Target, an adhesin domain-containing protein from Flavobacteriaceae: MLILFTSVTQGQRQVEEQFKIAKIEQINLNFKFASEIKVVQWDQKNINVKANVLIENGEGNDAYSLKSETSSKDITIYSDFGDYFKQKNNIVLNNCDHKTEINYVVYVPKNCRLKIKSITGNVISENFSGKLETDLISGNVELKKYDGELALKTISGNLDITMKKAEIDAKTLTGTIYSDLDINVIKTHKNSSISSRIQGIVSNGSERAKLETISGNIYMRKE

Starting minibinder: DDDDEEELEKYADKVLEEIEYWSPVSKKLIKTLKKLIEALKKVNPKASKVLKKVEKAYKKLAKQ

Co-folded model of the target and the binder:
């Protein structure tokens, strides 16, 4: 008999918050745990964060909240779990039946400065304008179109970027750089056969695209 | 080279700090740590200080 439909079986919890920008120049997102982070730009001058939350088969859903801090001209929006994970021990780390999945859709203004920090989140955007920075551990970044500056870092994920023009600096330590761009190359391979690095200019672009992963691949695709 | 090894140590420390706290992602973090060990062995195949530190942490986690 499957008892999966007891009164405590959990669905996802939806959380949605809006944040005013006013005099903010830099938007920082710190979603320590995420599965997907989809970035959508809109014509409004505020930020809307939608999160579909499933923490440990729903057991932890109510511990989740979205919070923000404003400092100088920065807003930082971050996930908060209260004390839920602070009480874990080695036995909890070995519990493989607990599913956690948090998926985000984030609405931000066009031409903004956005930094996304996450442990596991995959960052996806169909079209981004402004400055995008990522600081990920195991997440991928996929940009299907962008205009502006990029500083994308992940440790073990892939960077897959469709671009028109840029001053590129792409580096992976153990992965491969693939591109169908017409790159006016300034430098490749500094001094090692174990790493790949391409520095160059595409279509006389002057805005920097810095792409860095340790063990993933970098794809730079023609638009 | 020494710059690559220092960079790898920084990233390994970042991963280790998160593992103790975030049980829901520990498997993904352990996988990332394993990839960092493989990268360190390519940069310096002999027993470097950074490689020893990361391997010790990995072995501890793998016993769980």
């Amino acid at each position: 008999m499957l008892i999966l439909f007891t009164s405590v079986t959990q669905g996802q919890r939806q959380v949605e918050e809006q944040f005013k920008i006013a005099k903010i120049e830099q938007i920082n997102l710190n979603f320590k745990f995420a599965s997907e982070i989809k970035v959508v730009q809109w014509d409004q001058k505020n930020i809307n964060v939608k999160a579909n939350v499933l923490i440990e088969n729903g057991e932890g859903n109510d511990a989740y909240s979205l919070k923000s801090e404003t400092s100088s001209k920065d807003i930082t929006i971050y996930s908060d779990f209260g004390d839920y994970f602070k009480q874990k021990n080695n036995i909890v780390l070995n519990n493989c039946d607990h599913k956690t999945e948090i998926n985000y859709v984030v609405y931000v203004p066009k031409n903004c400065r956005l930094k996304i920090k996450s442990i596991t989140g995959n960052v996806i955007s169909e079209n981004f304008s402004g400055k995008l920075e990522t600081d990920l551990i195991s997440g991928n970044v996929e940009l299907k179109k962008y205009d502006g500056e990029l500083a994308l870092k992940t440790i073990s994920g892939n960077l897959d970027i469709t671009m028109k023009k840029a001053e590129i600096d792409a580096k992976t330590l153990t992965g491969t750089i693939y591109s169908d761009l017409d790159i006016n190359v300034i430098k490749t391979h500094k001094n090692s056969s174990i790493s790949s690095r391409i520095q160059g200019i595409v279509s006389n672009g002057s805005e920097r695209a810095k792409l860095e992963t340790i063990s993933g691949n970098i794809y730079m695709r023609k638009e | 080279d020494d710059d690559d090894e220092e960079e790898l140590e920084k990233y390994a420390d970042k991963v280790l700090e998160e593992i103790e706290y975030w049980s829901p992602v520990s498997k993904k973090l352990i996988k990332t740590l394993k990839k960092l060990i493989e990268a360190l062995k390519k940069v310096n195949p002999k027993a470097s200080k950074v490689l020893k530190k990361v391997e010790k942490a990995y072995k501890k986690l793998a016993k769980q």

All structures and binding outcomes described here were computed, and none was measured.

## Round 1: L8F

L8F replaced a leucine in the binder's first helix that rested against target Leu173. Once it was introduced, the design became a weaker predicted binder than the starting sequence, which remained the template (the best design so far). The mutant could not be placed reliably on the target, possibly because the rigid ring did not fit where leucine had.

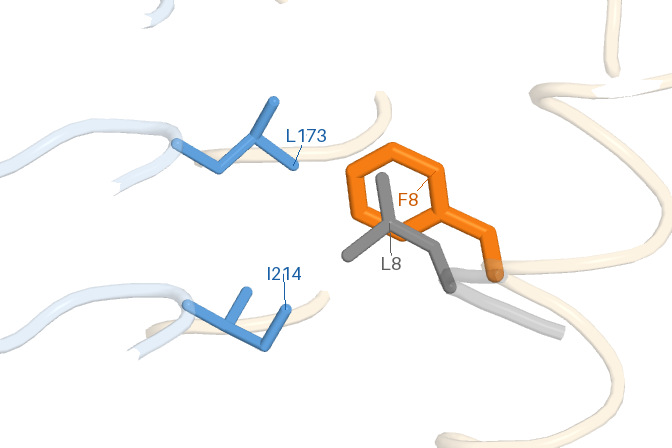
L8F near target Leu173 and Ile214, with the old side chain gray, the new one orange and target residues blue, as in all close-ups. Throughout, dashed lines are the polar contacts of just the one model drawn; some don't hold up in repeat predictions, and the text doesn't count them.

## Round 2: I19F

I19F altered a first-helix residue with no consistent target contact. After this mutation, the binder showed a loss in predicted affinity relative to the template. Its binding mode was uncertain, and the contacts did not explain the loss.

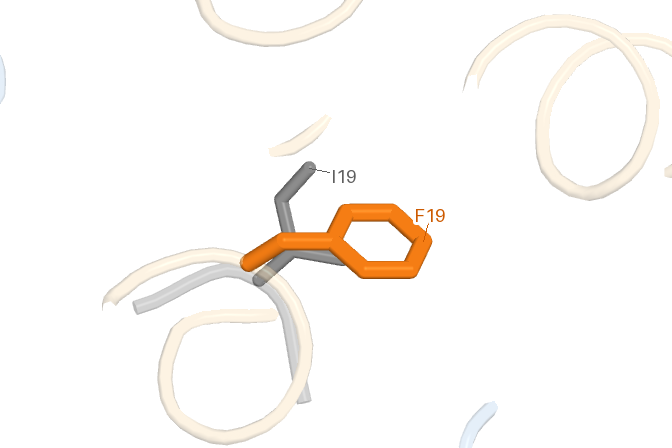
I19F, with no target residue near enough to be drawn.

## Round 3: V25A

V25A shortened a second-helix residue that only grazed target Phe33. Predicted affinity improved greatly, and the mutant became the template. Binder Ala25 packed against target Phe33 and Ile119, while binder Ser23 and Pro24 also reached Phe33. Binder Lys28 gained target Ser138, and binder Trp22 left target Lys32, Phe81 and Ile119. The smaller side chain probably let the loop between the helices settle against the target's aromatic ring.

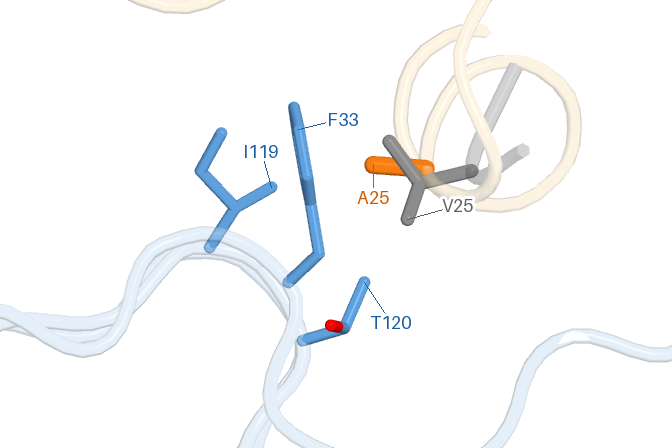
V25A beside target Phe33, Ile119 and Thr120.

## Round 4: L36Y

L36Y changed a second-helix leucine that lay against target Ile155 and Ile214. The mutant was expected to bind far less avidly than the template. No dependable pose emerged, but a bulky, polar-tipped ring may have been a poor match for these aliphatic side chains.

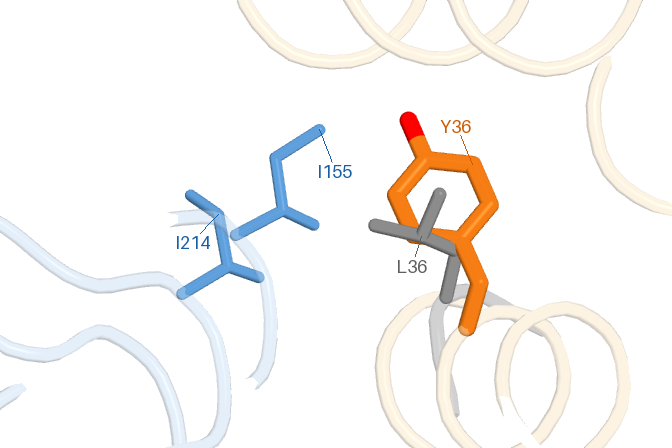
L36Y superimposed on the earlier design's pose, with target Ile155 and Ile214.

## Round 5: E7L

E7L removed a first-helix carboxylate that sat close to target Glu212. The sequence containing it was predicted to bind more tightly and became the template. Binder Leu7 and Leu8 now touched target Ile214, and binder Tyr11 formed a hydrogen bond with target Glu212. The mutation likely exchanged repulsion between two negative charges for hydrophobic packing.

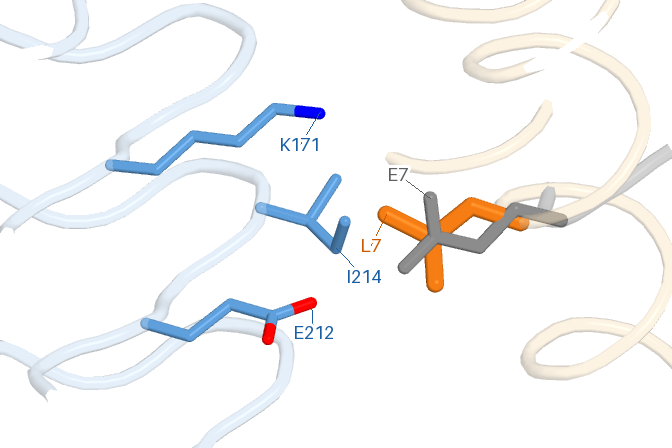
E7L near target Lys171, Glu212 and Ile214.

## Round 6: D1S+Y11F

D1S+Y11F altered the binder's N-terminal aspartate, which touched target Asn191 and Ser192, and its Tyr11, which contacted target Ile155, Ile214 and Glu212. The prediction was for weakened binding relative to the template. Binder Ser1 made no lasting contact, and binder Phe11 kept both isoleucines but lacked the hydroxyl that had bonded to the glutamate. Binder Leu36 also lost target Ile214. Either mutation could have been responsible.

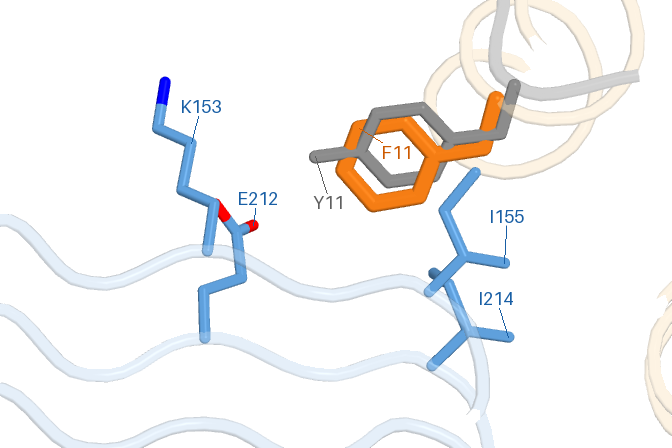
Y11F among target Lys153, Ile155, Glu212 and Ile214.

## Round 7: K14P+K28R

K14P+K28R replaced a lysine in each binder helix. The first formed a salt bridge with target Asp135 and touched Ile137, and the second lay against target Thr120 and Ser138. With both mutations introduced, the design became a much weaker binder in the model. Binder Arg28 hydrogen-bonded to target Ser138 and the Thr120 backbone, but binder Pro14 lost the salt bridge and scarcely reached Ile137. A helix-disrupting proline was the likelier cause, although it was not tested alone.

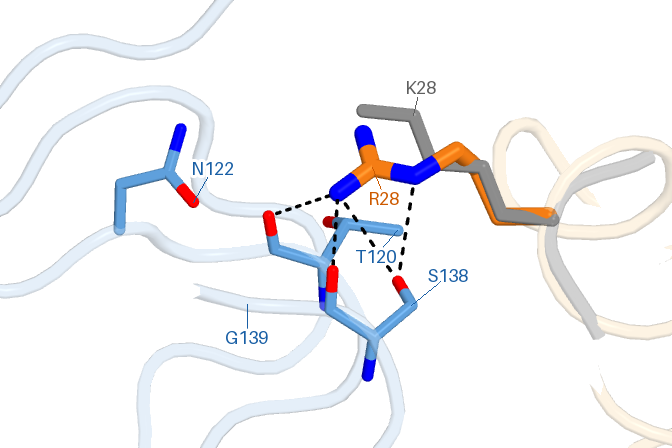
K28R near target Thr120, Asn122, Ser138 and Gly139.

## Round 8: S23D+L36A

S23D+L36A changed the binder's loop serine on target Phe33 and its leucine on target Ile155 and Ile214. After these mutations, computed affinity fell far below the template's, and no bound arrangement could be assigned with confidence. A charge beside the aromatic ring, the loss of hydrophobic bulk, or both may have contributed.

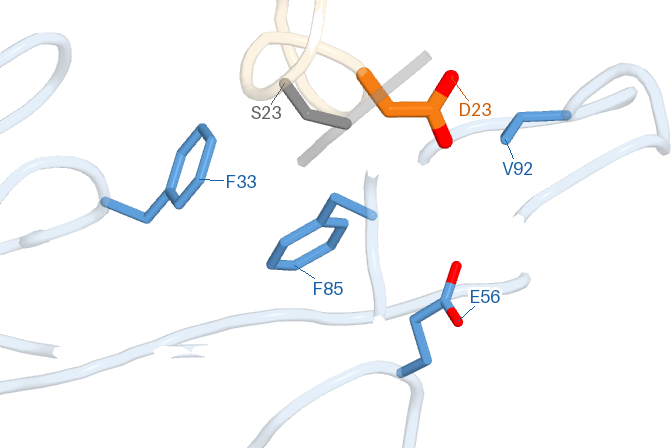
S23D with target Phe33, Glu56, Phe85 and Val92.

## Round 9: Y11L

Y11L removed the first-helix tyrosine that packed against target Ile155 and Ile214 and bonded to Glu212. Predicted affinity declined steeply from the template. Binder Leu11 still touched both isoleucines, but the hydrogen bond disappeared and binder Leu36 again lost target Ile214. Because the Phe11 variant had shared these losses and suffered less, the aromatic ring itself probably mattered.

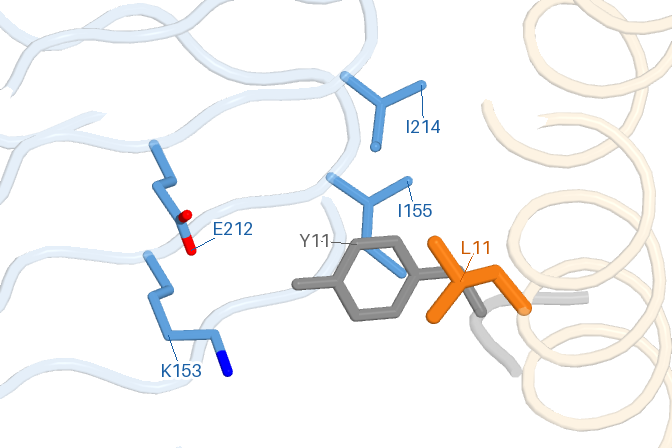
Y11L among target Lys153, Ile155, Glu212 and Ile214.

## Round 10: W22I+P24W

W22I+P24W altered the binder loop, where the tryptophan touched target Leu93 and the proline met target Phe33, Phe85 and Thr100. The double mutant was expected to bind much less avidly than the template. Binder Ile22 reached target Phe33, and binder Trp24 kept both phenylalanines but not the threonine. Binder Ser23 and Ala25 lost the contacts gained in round 3, suggesting that the pair had spoiled the loop's close fit.

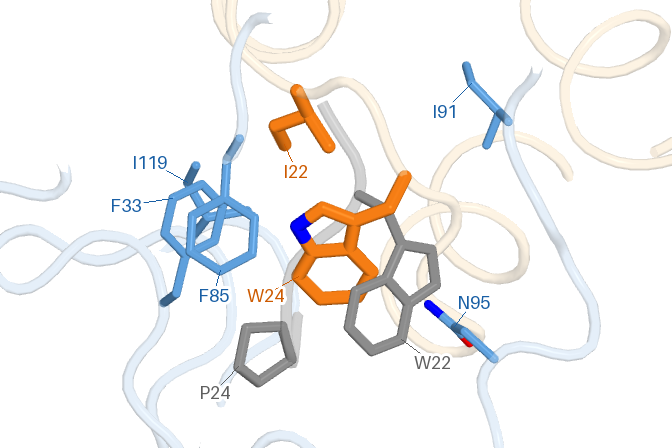
W22I+P24W with the old binder superimposed on the new pose, near target Phe33, Phe85, Ile91, Asn95 and Ile119.

## Round 11: E18Q

E18Q neutralized a first-helix glutamate that formed a salt bridge with target Lys32 and leaned on Ile119. The sequence containing it bound with about unchanged tightness in the model, and the template was kept. Binder Gln18 preserved the packing without the salt bridge, so the charge pair appeared to contribute little.

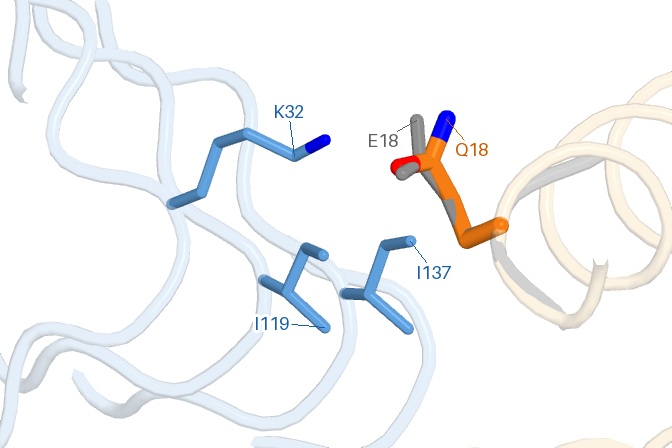
E18Q beside target Lys32, Ile119 and Ile137.

## Round 12: D1N+K28Q

D1N+K28Q placed amides at the binder's N terminus, which touched target Asn191 and Ser192, and at the second-helix site facing target Thr120 and Ser138. Binding was predicted to be greatly weakened relative to the template. Binder Asn1 only brushed its former partners, whereas binder Gln28 kept Thr120 and hydrogen-bonded to Ser138. The loop lost contacts with target Leu93, Phe33 and Thr100, and binder Lys10 approached the like-charged target Lys153. These shifts may explain the decline, which could not be assigned to either mutation.

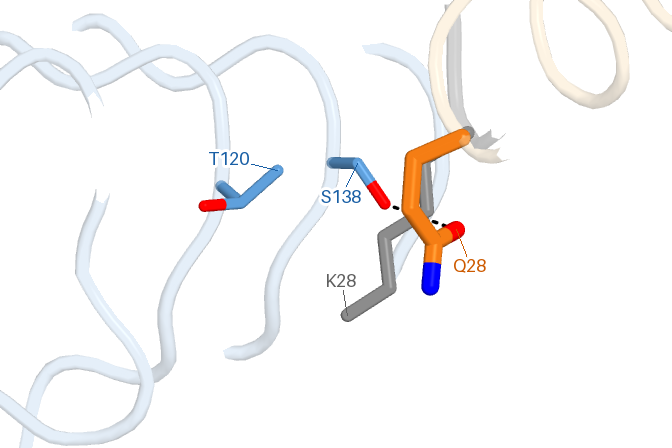
K28Q beside target Thr120 and Ser138.

## Round 13: D4Y+S23V

D4Y+S23V replaced the binder's first-helix Asp4 and its loop serine on target Phe33. The aspartate had formed a salt bridge with target Lys171, touched Leu173 and hydrogen-bonded to Ser192. Once both were changed, the design became a far weaker predicted binder, without a well-defined pose. Loss of the charge pair and crowding of the loop by a branched side chain were both plausible causes.

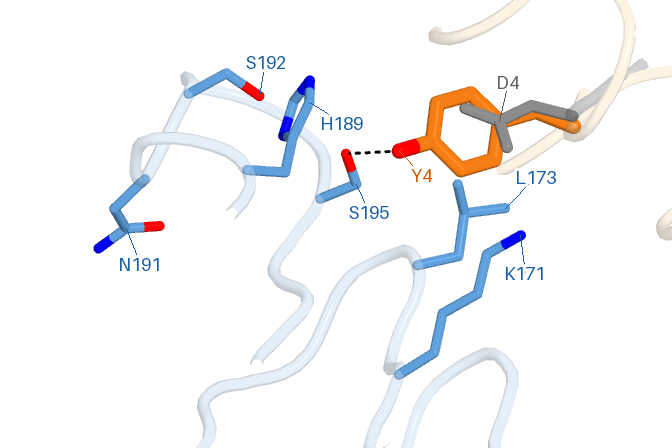
D4Y among target residues including Lys171, Leu173 and Ser192.

## Round 14: Y21N+W22P

Y21N+W22P removed two aromatic residues from the binder loop, a tyrosine on target Phe85 and Lys86 and a tryptophan on target Leu93. After these mutations, the binder showed a gain in predicted affinity and became the template. Binder Asn21 had no persistent partner, while binder Pro22 met target Lys88 and Asn89. Binder Tyr11 lost its bond to target Glu212, and binder Leu36 lost target Ile214, so contacts alone did not explain the gain. Asparagine and proline are common in turns and together may have favored a suitable loop shape.

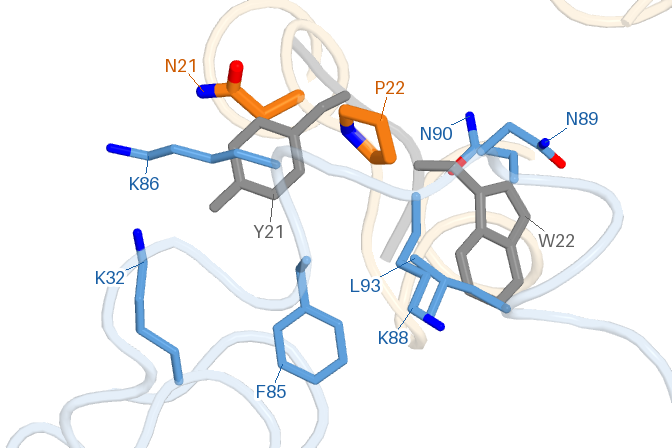
Y21N+W22P near target residues including Phe85, Lys86, Lys88, Asn89 and Leu93.

## Round 15: E18Q

E18Q was applied to the new template, whose Glu18 still paired with target Lys32 and touched Ile119. Computed affinity showed no clear departure from the template, and the mutation was not retained. Binder Gln18 kept target Ile119, while binder Lys14 lost target Ile137. The salt bridge at position 18 again seemed dispensable.

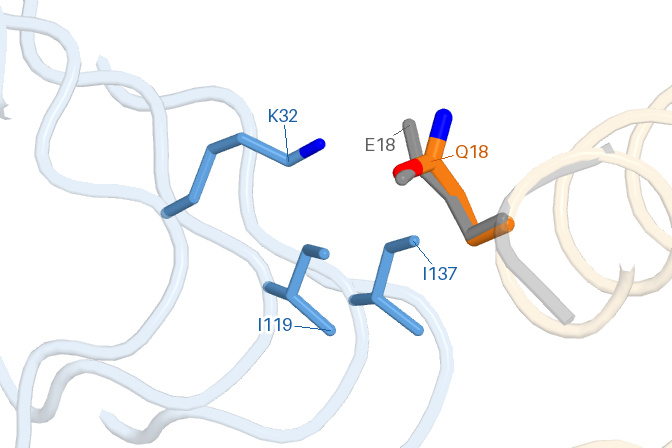
E18Q with target Lys32, Ile119 and Ile137.

## Round 16: K35D+S48T

K35D+S48T changed a second-helix lysine that rested on target Ser215 and a serine in a later binder loop with no regular target contact. The double mutant was expected to bind more avidly than the template and replaced it. Binder Asp35 added a hydrogen bond to target Ser215, whereas binder Thr48 stayed out of the interface. Binder Val15 and Asn21 gained packing against target Ile137 and Lys86, respectively, and binder Ser26 bonded to target Asn94. A carboxylate is a good partner for a serine hydroxyl and may have helped, but neither mutation was isolated.

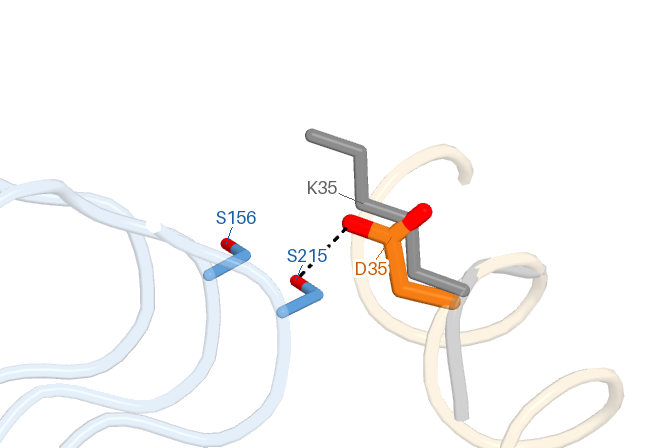
K35D beside target Ser156 and Ser215.

## Final design and target preferences

The best design carried E7L+Y21N+W22P+V25A+K35D+S48T and was predicted to bind far better than the starting sequence, with a confidently modelled interface.

Final sequence: DDDDEELLEKYADKVLEEIENPSPASKKLIKTLKDLIEALKKVNPKATKVLKKVEKAYKKLAKQ

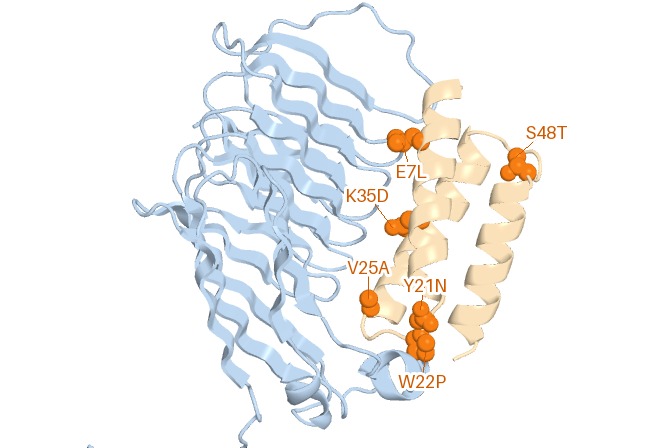
The final complex, with the target pale blue, the binder pale orange and side chains that differ from the start shown as orange spheres.

The predictions favored a hydrophobic helical face against target Ile119, Ile137, Ile155, Leu173 and Ile214. On the binder, this meant leucine at positions 7, 8 and 36 and an aromatic residue, preferably tyrosine, at 11, supported by the unvaried Val15, Leu29 and Thr32. They also favored a compact turn on target Phe33, with a small alanine at binder position 25, Ser23 and Pro24 retained, and Asn21 and Pro22 as a pair. Around this core, the best design matched binder Asp4, Lys14 and Asp35 to target Lys171, Asp135 and Ser215, respectively, although none was tested alone. Binder position 18 accepted glutamate or glutamine.

The predictions disfavored an acid at binder position 7 beside target Glu212, the aromatic replacements tried at 8, 19 and 36, and leucine at 11. Proline at 14, isoleucine at 22, alanine at 36 and substitutions at 1, 4, 23, 24 and 28 appeared only in poorer double mutants, so their individual costs remained uncertain.